User: What surface of the target does this minibinder cover? The target is a DUF6966 domain-containing protein from Burkholderiaceae.

Target sequence: MASVKEICSVLIRMSGLLLFCDLEDWACVLIQFANRVEEGCPVVRAEILRLFGGMGSLNDLVLHKDGHVLNDENEVFDALRERLYELIRDQLTLDSENR

Starting binder: RKEFIQIIYDFAEKASPSYAQRFFMDIKRFYKKSSEEKRERLYEELAEIIEESEEDEDSSEELYEKLMEKLREISQ

Predicted complex (target, then binder):
């Protein structure tokens, strides 16, 4: 329960950074996942986890604007991305294990 | 620019995804059309509204409406 709020918060924050950098398609994707997490969709966590795999995935995103890599924004985005992965992985583990 | 990261963070703590998306789109649109002076003013005034909203325990909708009213005011 508490992690649903945090997962949504992280997704929303990532979406805002992406939108600021004109990555609207990705921003929309993350908002749609945040809505599904808020609604309690049971499969959404596995779908989010898939964003971290493969070429052109969430892991490949680098924020830049006007031809410049945005160091501070990327540091924040990288931390959010790592936190999202941890939250999703921990949720799946908790569902299969004791509390 | 760091100020916008903070506004994104603070708003995301309180808002539903739908209101957050609407807010971010409007802020981006304003940012594209505005001078650096107006951008800094926007940050300062929006940050105050978000802080006051925590004390007032505003809903996501109430917070969104306050932010949009300020955005329109600064846009004139």
């Amino acid at each position: 329960m508490a992690s649903v709020k945090e997962i949504c918060s992280v997704l929303i924050r990532m979406s805002g950074l992406l939108l600021f950098c004109d990555l609207e398609d990705w921003a929309c994707v993350l908002i749609q996942f945040a809505n599904r997490v808020e609604e309690g969709c049971p499969v959404v966590r596995a779908e989010i986890l898939r964003l971290f795999g493969g070429m052109g995935s969430l892991n490949d995103l680098v924020l830049h604007k006007d031809g410049h890599v945005l160091n501070d924004e990327n540091e924040v985005f990288d931390a959010l991305r790592e936190r999202l992965y941890e939250l999703i992985r921990d949720q799946l583990t908790l569902d299969s294990e004791n509390r | 620019r760091k100020e916008f990261i903070q506004i994104i963070y603070d708003f995301a703590e309180k808002a539903s995804p739908s209101y957050a998306q609407r807010f971010f789109m409007d802020i981006k649109r304003f940012y594209k059309k505005s001078s650096e002076e107006k951008r800094e003013r926007l940050y300062e005034e929006l940050a105050e509204i978000i802080e006051e909203s925590e004390e007032d325990e505003d809903s996501s909708e109430e917070l969104y409406e306050k932010l949009m009213e300020k955005l329109r005011e600064i846009s004139q």

Advisor: It covers a mostly helical face, with hydrophobic target residues I12, L19, F20, I31 and V76 among charged ones such as R13, D22, E24, D72 and E73. The binder's first two helices supply most contacts. All structures and binding outcomes here are computed, not measured. Each trial mutates the incumbent, the best binder so far, and is compared with it.

User: The first trial makes P17M, F24W and K28Y. Binder P17 nestles among target I12, I31, A34, N35 and E38, and binder F24 lies against target I12 and G16. Binder K28 touches target L19, hydrogen-bonds to its backbone and pairs with target D22 and E24. What happens?

Advisor: Predicted binding is greatly reduced, and no reliable pose emerges. Larger side chains may crowd the interface, but no mutation can be singled out. The starting design stays.

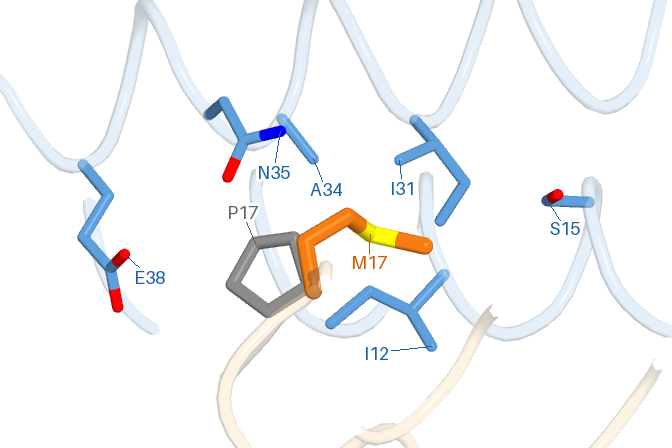
P17M overlaid on the earlier pose near target I12, I31 and N35, with the old side chain gray, the new orange and target residues blue. Each close-up shows one of several predicted models, with close polar atoms joined by dashes; a bond that most other predictions lack is treated as absent in the text.

User: What about K14L and M25F? Binder K14 has no lasting contact, while M25 touches target L19.

Advisor: Predicted binding is essentially unchanged, so neither is kept. Binder L14 makes no lasting contact either, and F25 meets target L19, apparently exchanging one hydrophobic contact for another.

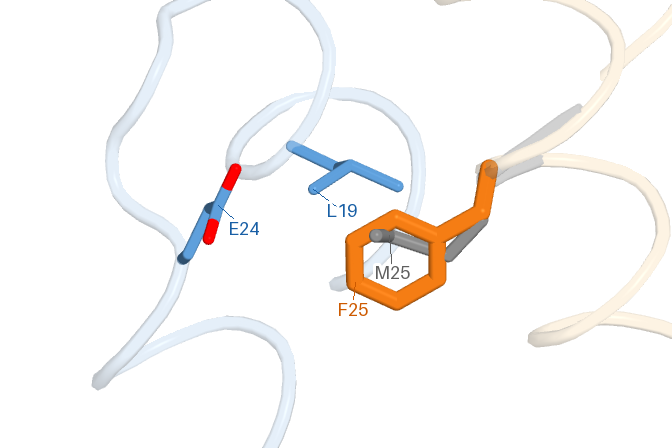
M25F beside target L19 and E24.

User: And E13A with K14R? Binder E13 forms a salt bridge with target R13.

Advisor: The pair is predicted to be tolerated, without displacing the incumbent. Binder A13 only grazes target S9 and R13, R14 finds no partner, and Y31 leaves target F20. The salt bridge seems dispensable.

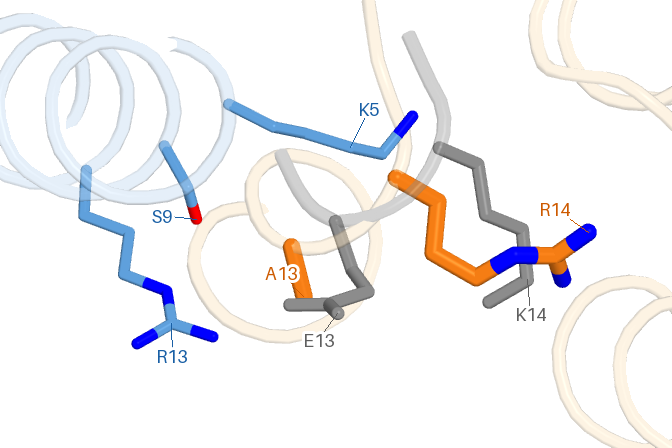
E13A and K14R with target K5, S9 and R13.

User: Next come R1S and K14A. Binder R1 touches target F20 and forms a salt bridge with target E73, while K14 has no steady partner.

Advisor: This comes out ahead in the prediction and becomes the incumbent. Binder S1 hydrogen-bonds to target E73, A14 stays unengaged, and I8 gains target L17. Binder K2 loses its bridge to target D72, and P17 and Q21 loosen from target I31. A smaller first residue may let the helix settle differently, though K14A could contribute.

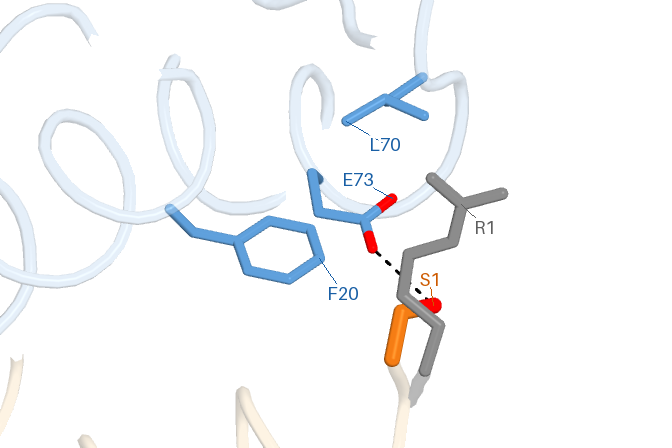
R1S near target F20, L70 and E73.

User: How about E13L and K28D? Binder E13 bonds to target K5 and R13, and binder K28 to target D22 and the L19 backbone.

Advisor: The modelled interaction gets much weaker, with no trustworthy pose. Aspartate probably faces repulsion from target D22 and cannot donate lysine's hydrogen bond. Since E13A was tolerated, K28D is the likelier cause.

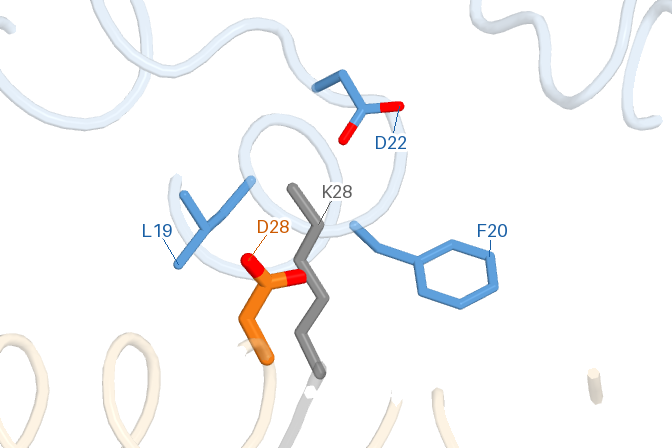
K28D with target L19, F20 and D22.

User: What of Y9E, A12T and Q21N? Binder Y9 contacts target R13, V76 and L80, A12 sits against target I12 and R13, and Q21 brushes target I31 and its surroundings.

Advisor: They are predicted to be very damaging. Binder E9 bridges to target R13 but loses V76 and L80, while binder E13 loses its own bridge. Binder T12 adds target S9, and N21 touches target I31. Branched threonine may fit poorly in alanine's space, though that is not isolated.

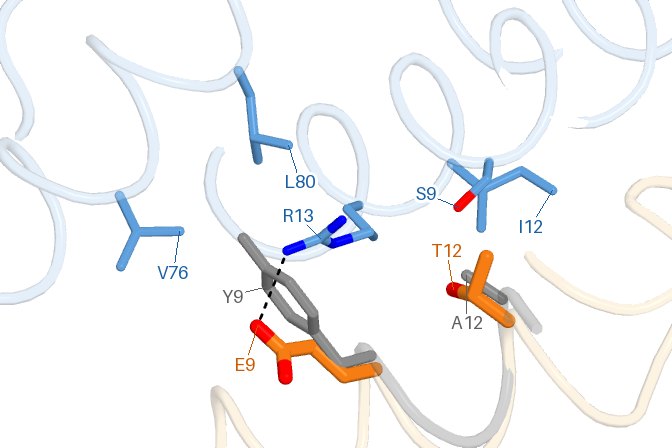
A12T and Y9E with target S9, I12, R13 and V76.

User: And F4M with A20L? Binder F4 rests against target F20, and binder A20 skims target I12 and I31.

Advisor: The variant falls far behind in the prediction and has no dependable pose. Leucine may be too bulky at binder position 20, although losing the aromatic ring could also matter.

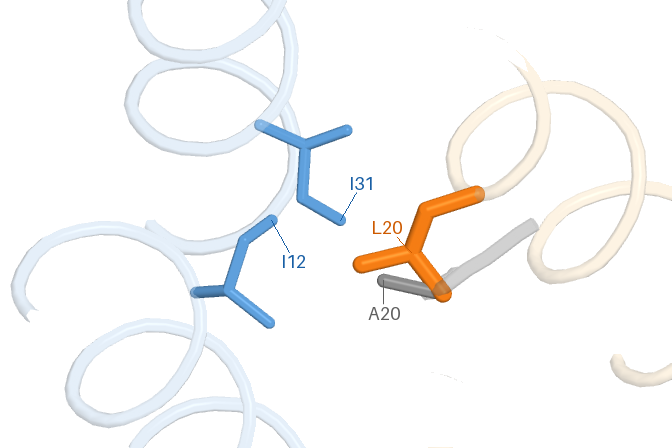
A20L near target I12 and I31.

User: What do E13Q and P17K do? Binder E13 bonds to target K5 and R13, and P17 contacts target I12, A34, N35 and E38.

Advisor: Predicted binding is sharply reduced, and the pose becomes uncertain. Proline is compact and suits the start of a helix, so a long, charged replacement plausibly disturbs the fit despite the nearby target E38.

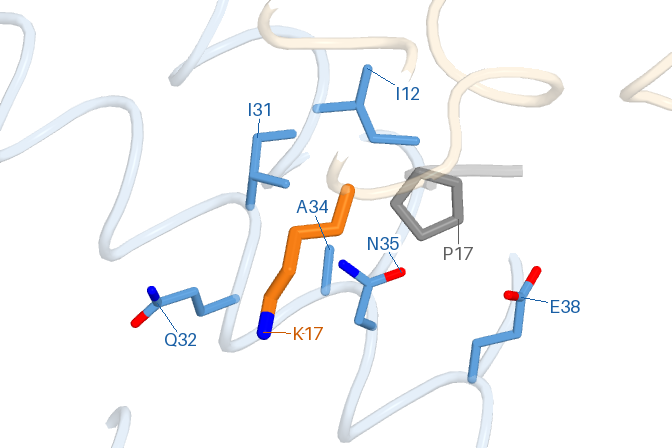
P17K overlaid on the earlier pose near target I12, N35 and E38.

User: Next are F24L and K28E. Binder F24 covers target I12 and G16, while binder K28 bonds to target L19 and D22.

Advisor: The modelled interaction gets far weaker, leaving no credible pose. Glycine has no side chain, so target G16 may offer a flat spot that suits a ring better than leucine. Glutamate also puts negative charge near target D22. Either could be responsible.

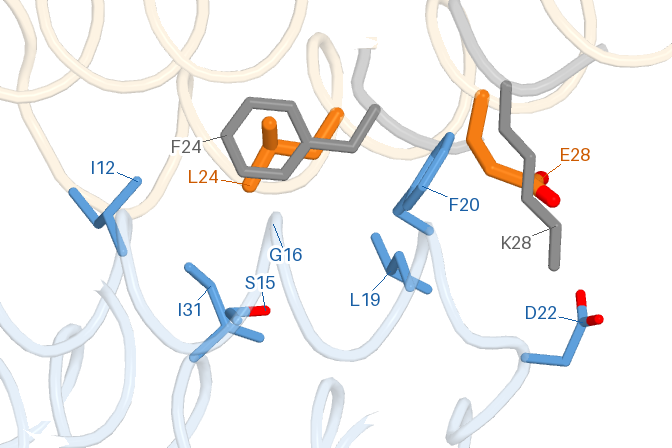
K28E and F24L with target I12, G16, L19 and D22.

User: What about K2R and F11I? Neither binder residue holds a steady contact in the incumbent.

Advisor: The pair is predicted to be advantageous and is carried forward. Binder R2 forms a salt bridge with target D72, while I11 has no steady contact. Binder I5 gains target D72, S18 hydrogen-bonds to target N35, and Q21 regains target I31, though Y9 loses its backbone hydrogen bond with target R13. Arginine's reach may help, but F11I could act indirectly.

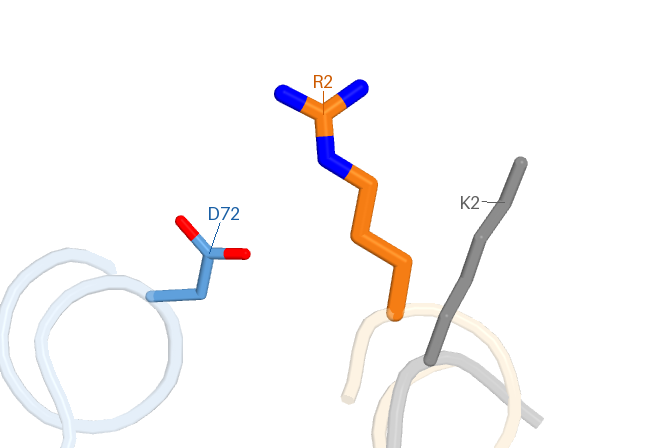
K2R with target D72.

User: And S1A, I8V and P17S? Binder S1 hydrogen-bonds through backbone to target E73, I8 touches target R13, G16 and L17, and P17 touches target I12, A34, N35 and E38.

Advisor: Predicted binding is heavily reduced, with no convincing pose. Valine and serine both offer less nonpolar surface, which may loosen both helices at once.

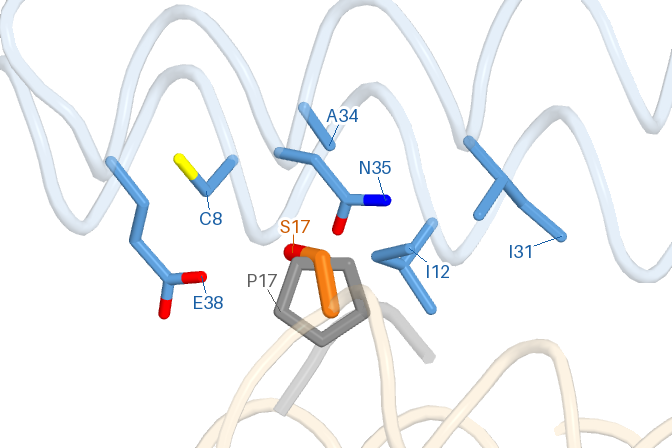
P17S near target I12, I31, A34 and N35.

User: How do Y9D, A12G and D56K fare? Binder Y9 touches target R13 and V76, A12 touches target I12 and R13, and D56, in the third helix, has no regular partner.

Advisor: They come out behind in the prediction. Binder D9 bridges to target R13, G12 makes a backbone hydrogen bond with target S9, and K56 remains unengaged. Glycine removes a methyl contact and tends to destabilize helices, which may outweigh the new bonds.

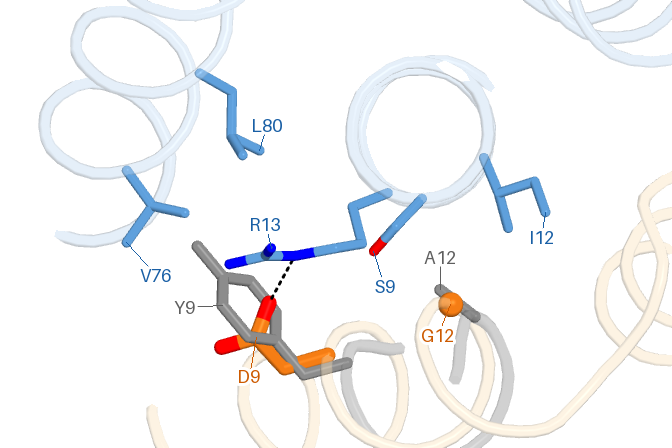
A12G and Y9D with target S9, I12 and R13.

User: What of I5R, E13Y and F24V? Binder I5 lies against target D72, E73 and V76, E13 bonds to target S9 and R13, and F24 covers target I12 and G16.

Advisor: The set is predicted to be severely damaging, and no pose is well supported. Despite the nearby acids, arginine may replace isoleucine's nonpolar contact poorly, and valine probably covers too little of the ring's site.

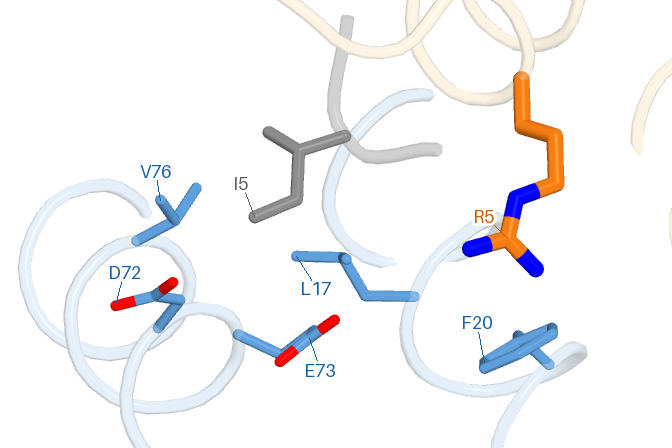
I5R overlaid on the earlier pose near target D72, E73 and V76.

User: And Q21P with K28G? Binder Q21 touches target I31, and K28 engages target L19, D22 and E24.

Advisor: The modelled interaction gets much weaker. Binder P21 still touches target I31, but G28 holds nothing. Binder P17 loses target A34 and N35, and S18 loses its hydrogen bond. New contacts from binder A20, Y31 and K32 to target I12, F20 and E24, respectively, apparently cannot compensate. Both proline and glycine may unsettle the second helix.

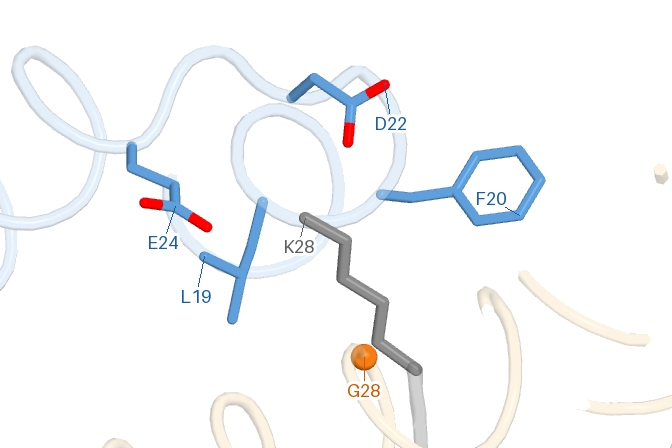
K28G with target L19, F20, D22 and E24.

User: Next are I5A, A12W and P17D. Binder I5 meets target D72, E73 and V76, A12 meets target I12 and R13, and P17 sits by target I12, A34, N35 and E38.

Advisor: This lands far behind in the prediction, without a reliable pose. Each mutation is suspect: alanine sheds contact area, tryptophan may clash, and aspartate could repel target E38.

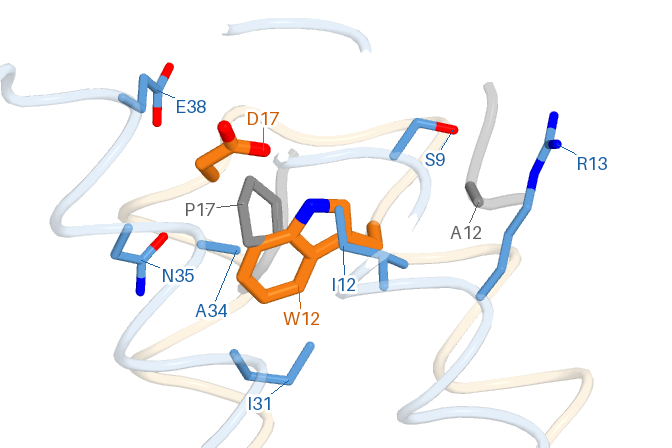
P17D and A12W with target I12, R13, N35 and E38.

User: What about F4L, Y9N and M25R? Binder F4 touches target F20, Y9 touches target R13 and V76, and M25 touches target L19.

Advisor: Predicted binding is improved, giving a new incumbent. Binder L4 keeps target F20, which binder I27 and K28 now also reach, and N9 hydrogen-bonds to target R13. Binder R25 keeps target L19 and bridges to target E24, while binder K28 loses that bridge and E13 loses its bridge to target R13. Arginine plausibly suits this spot by combining a nonpolar stem with a charged tip, though the credit cannot be divided.

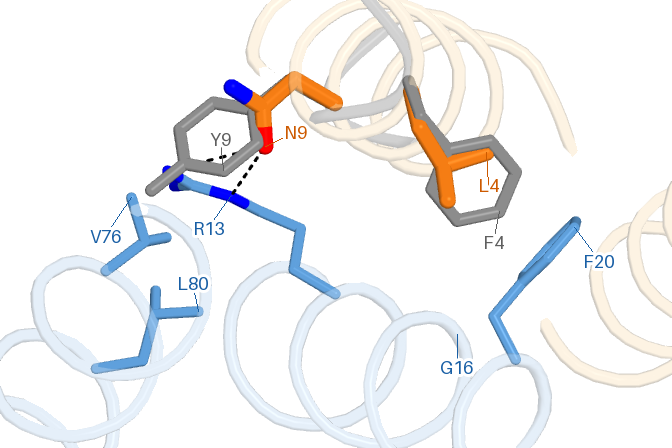
Y9N and F4L with target R13, F20 and V76.

User: And N9D with S18N? Binder N9 hydrogen-bonds to target R13, and S18 to target N35.

Advisor: Predicted binding is about unchanged, so the incumbent stays. Binder D9 forms a salt bridge with target R13, and N18 keeps the bond to target N35. Aspartate's acceptability here suggests that A12G was the greater problem when it accompanied Y9D.

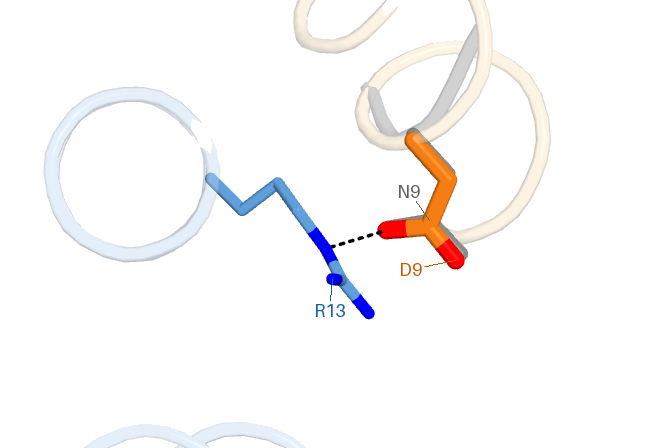
N9D with target R13.

User: How about E13R and F24R? Binder E13 hydrogen-bonds to target S9, and F24 covers target I12 and G16.

Advisor: Predicted binding is drastically reduced, and the pose is unresolved. One arginine may bury a charge against a nonpolar patch, while the other may repel target R13.

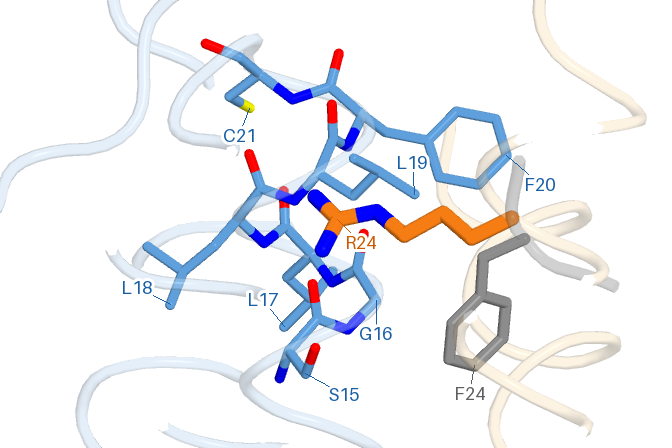
F24R overlaid on the earlier pose near target G16, L19 and F20.

User: Which design is best overall, and what does this target want?

Advisor: The best carries R1S, K2R, F4L, Y9N, F11I, K14A and M25R. Its modelled interface is confident, and its predicted binding is far better than the start's.

Final binder: SRELIQIINDIAEAASPSYAQRFFRDIKRFYKKSSEEKRERLYEELAEIIEESEEDEDSSEELYEKLMEKLREISQ

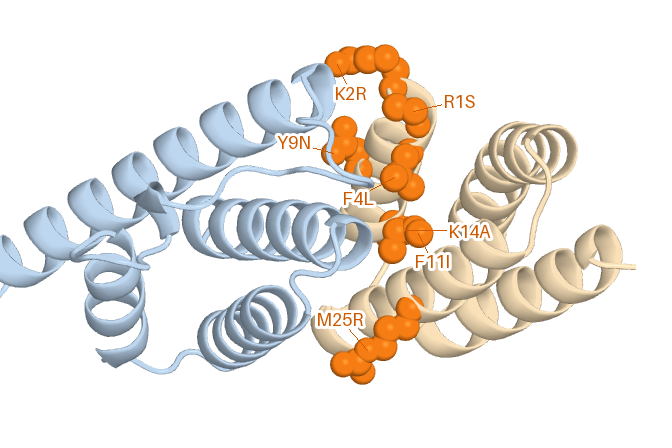
The final complex, with the target pale blue, the binder pale orange and the mutated side chains as orange spheres.

Advisor: The predictions favor a closely fitted nonpolar core: binder I5 against target V76, I8 against target G16 and L17, small A12 against target I12 and R13, compact P17 among target I12, I31 and A34, and the F24 ring over target I12 and G16. Leucine serves at binder position 4, beside target F20.

Around that core, they favor long, positive side chains, with binder R2, R25 and K28 near target D72, E24 and D22, respectively. Small polar residues suit binder positions 1, 9 and 18, facing target E73, R13 and N35. Binder position 14 accepts varied chemistry.

They argue against resizing or charging the core, adding bulk at binder position 20, putting acids at position 28, and placing proline or glycine within the helices. Every trial replacing binder A12, P17, F24 or K28 falls behind in the prediction, but each includes other mutations, so those individual preferences remain inferences.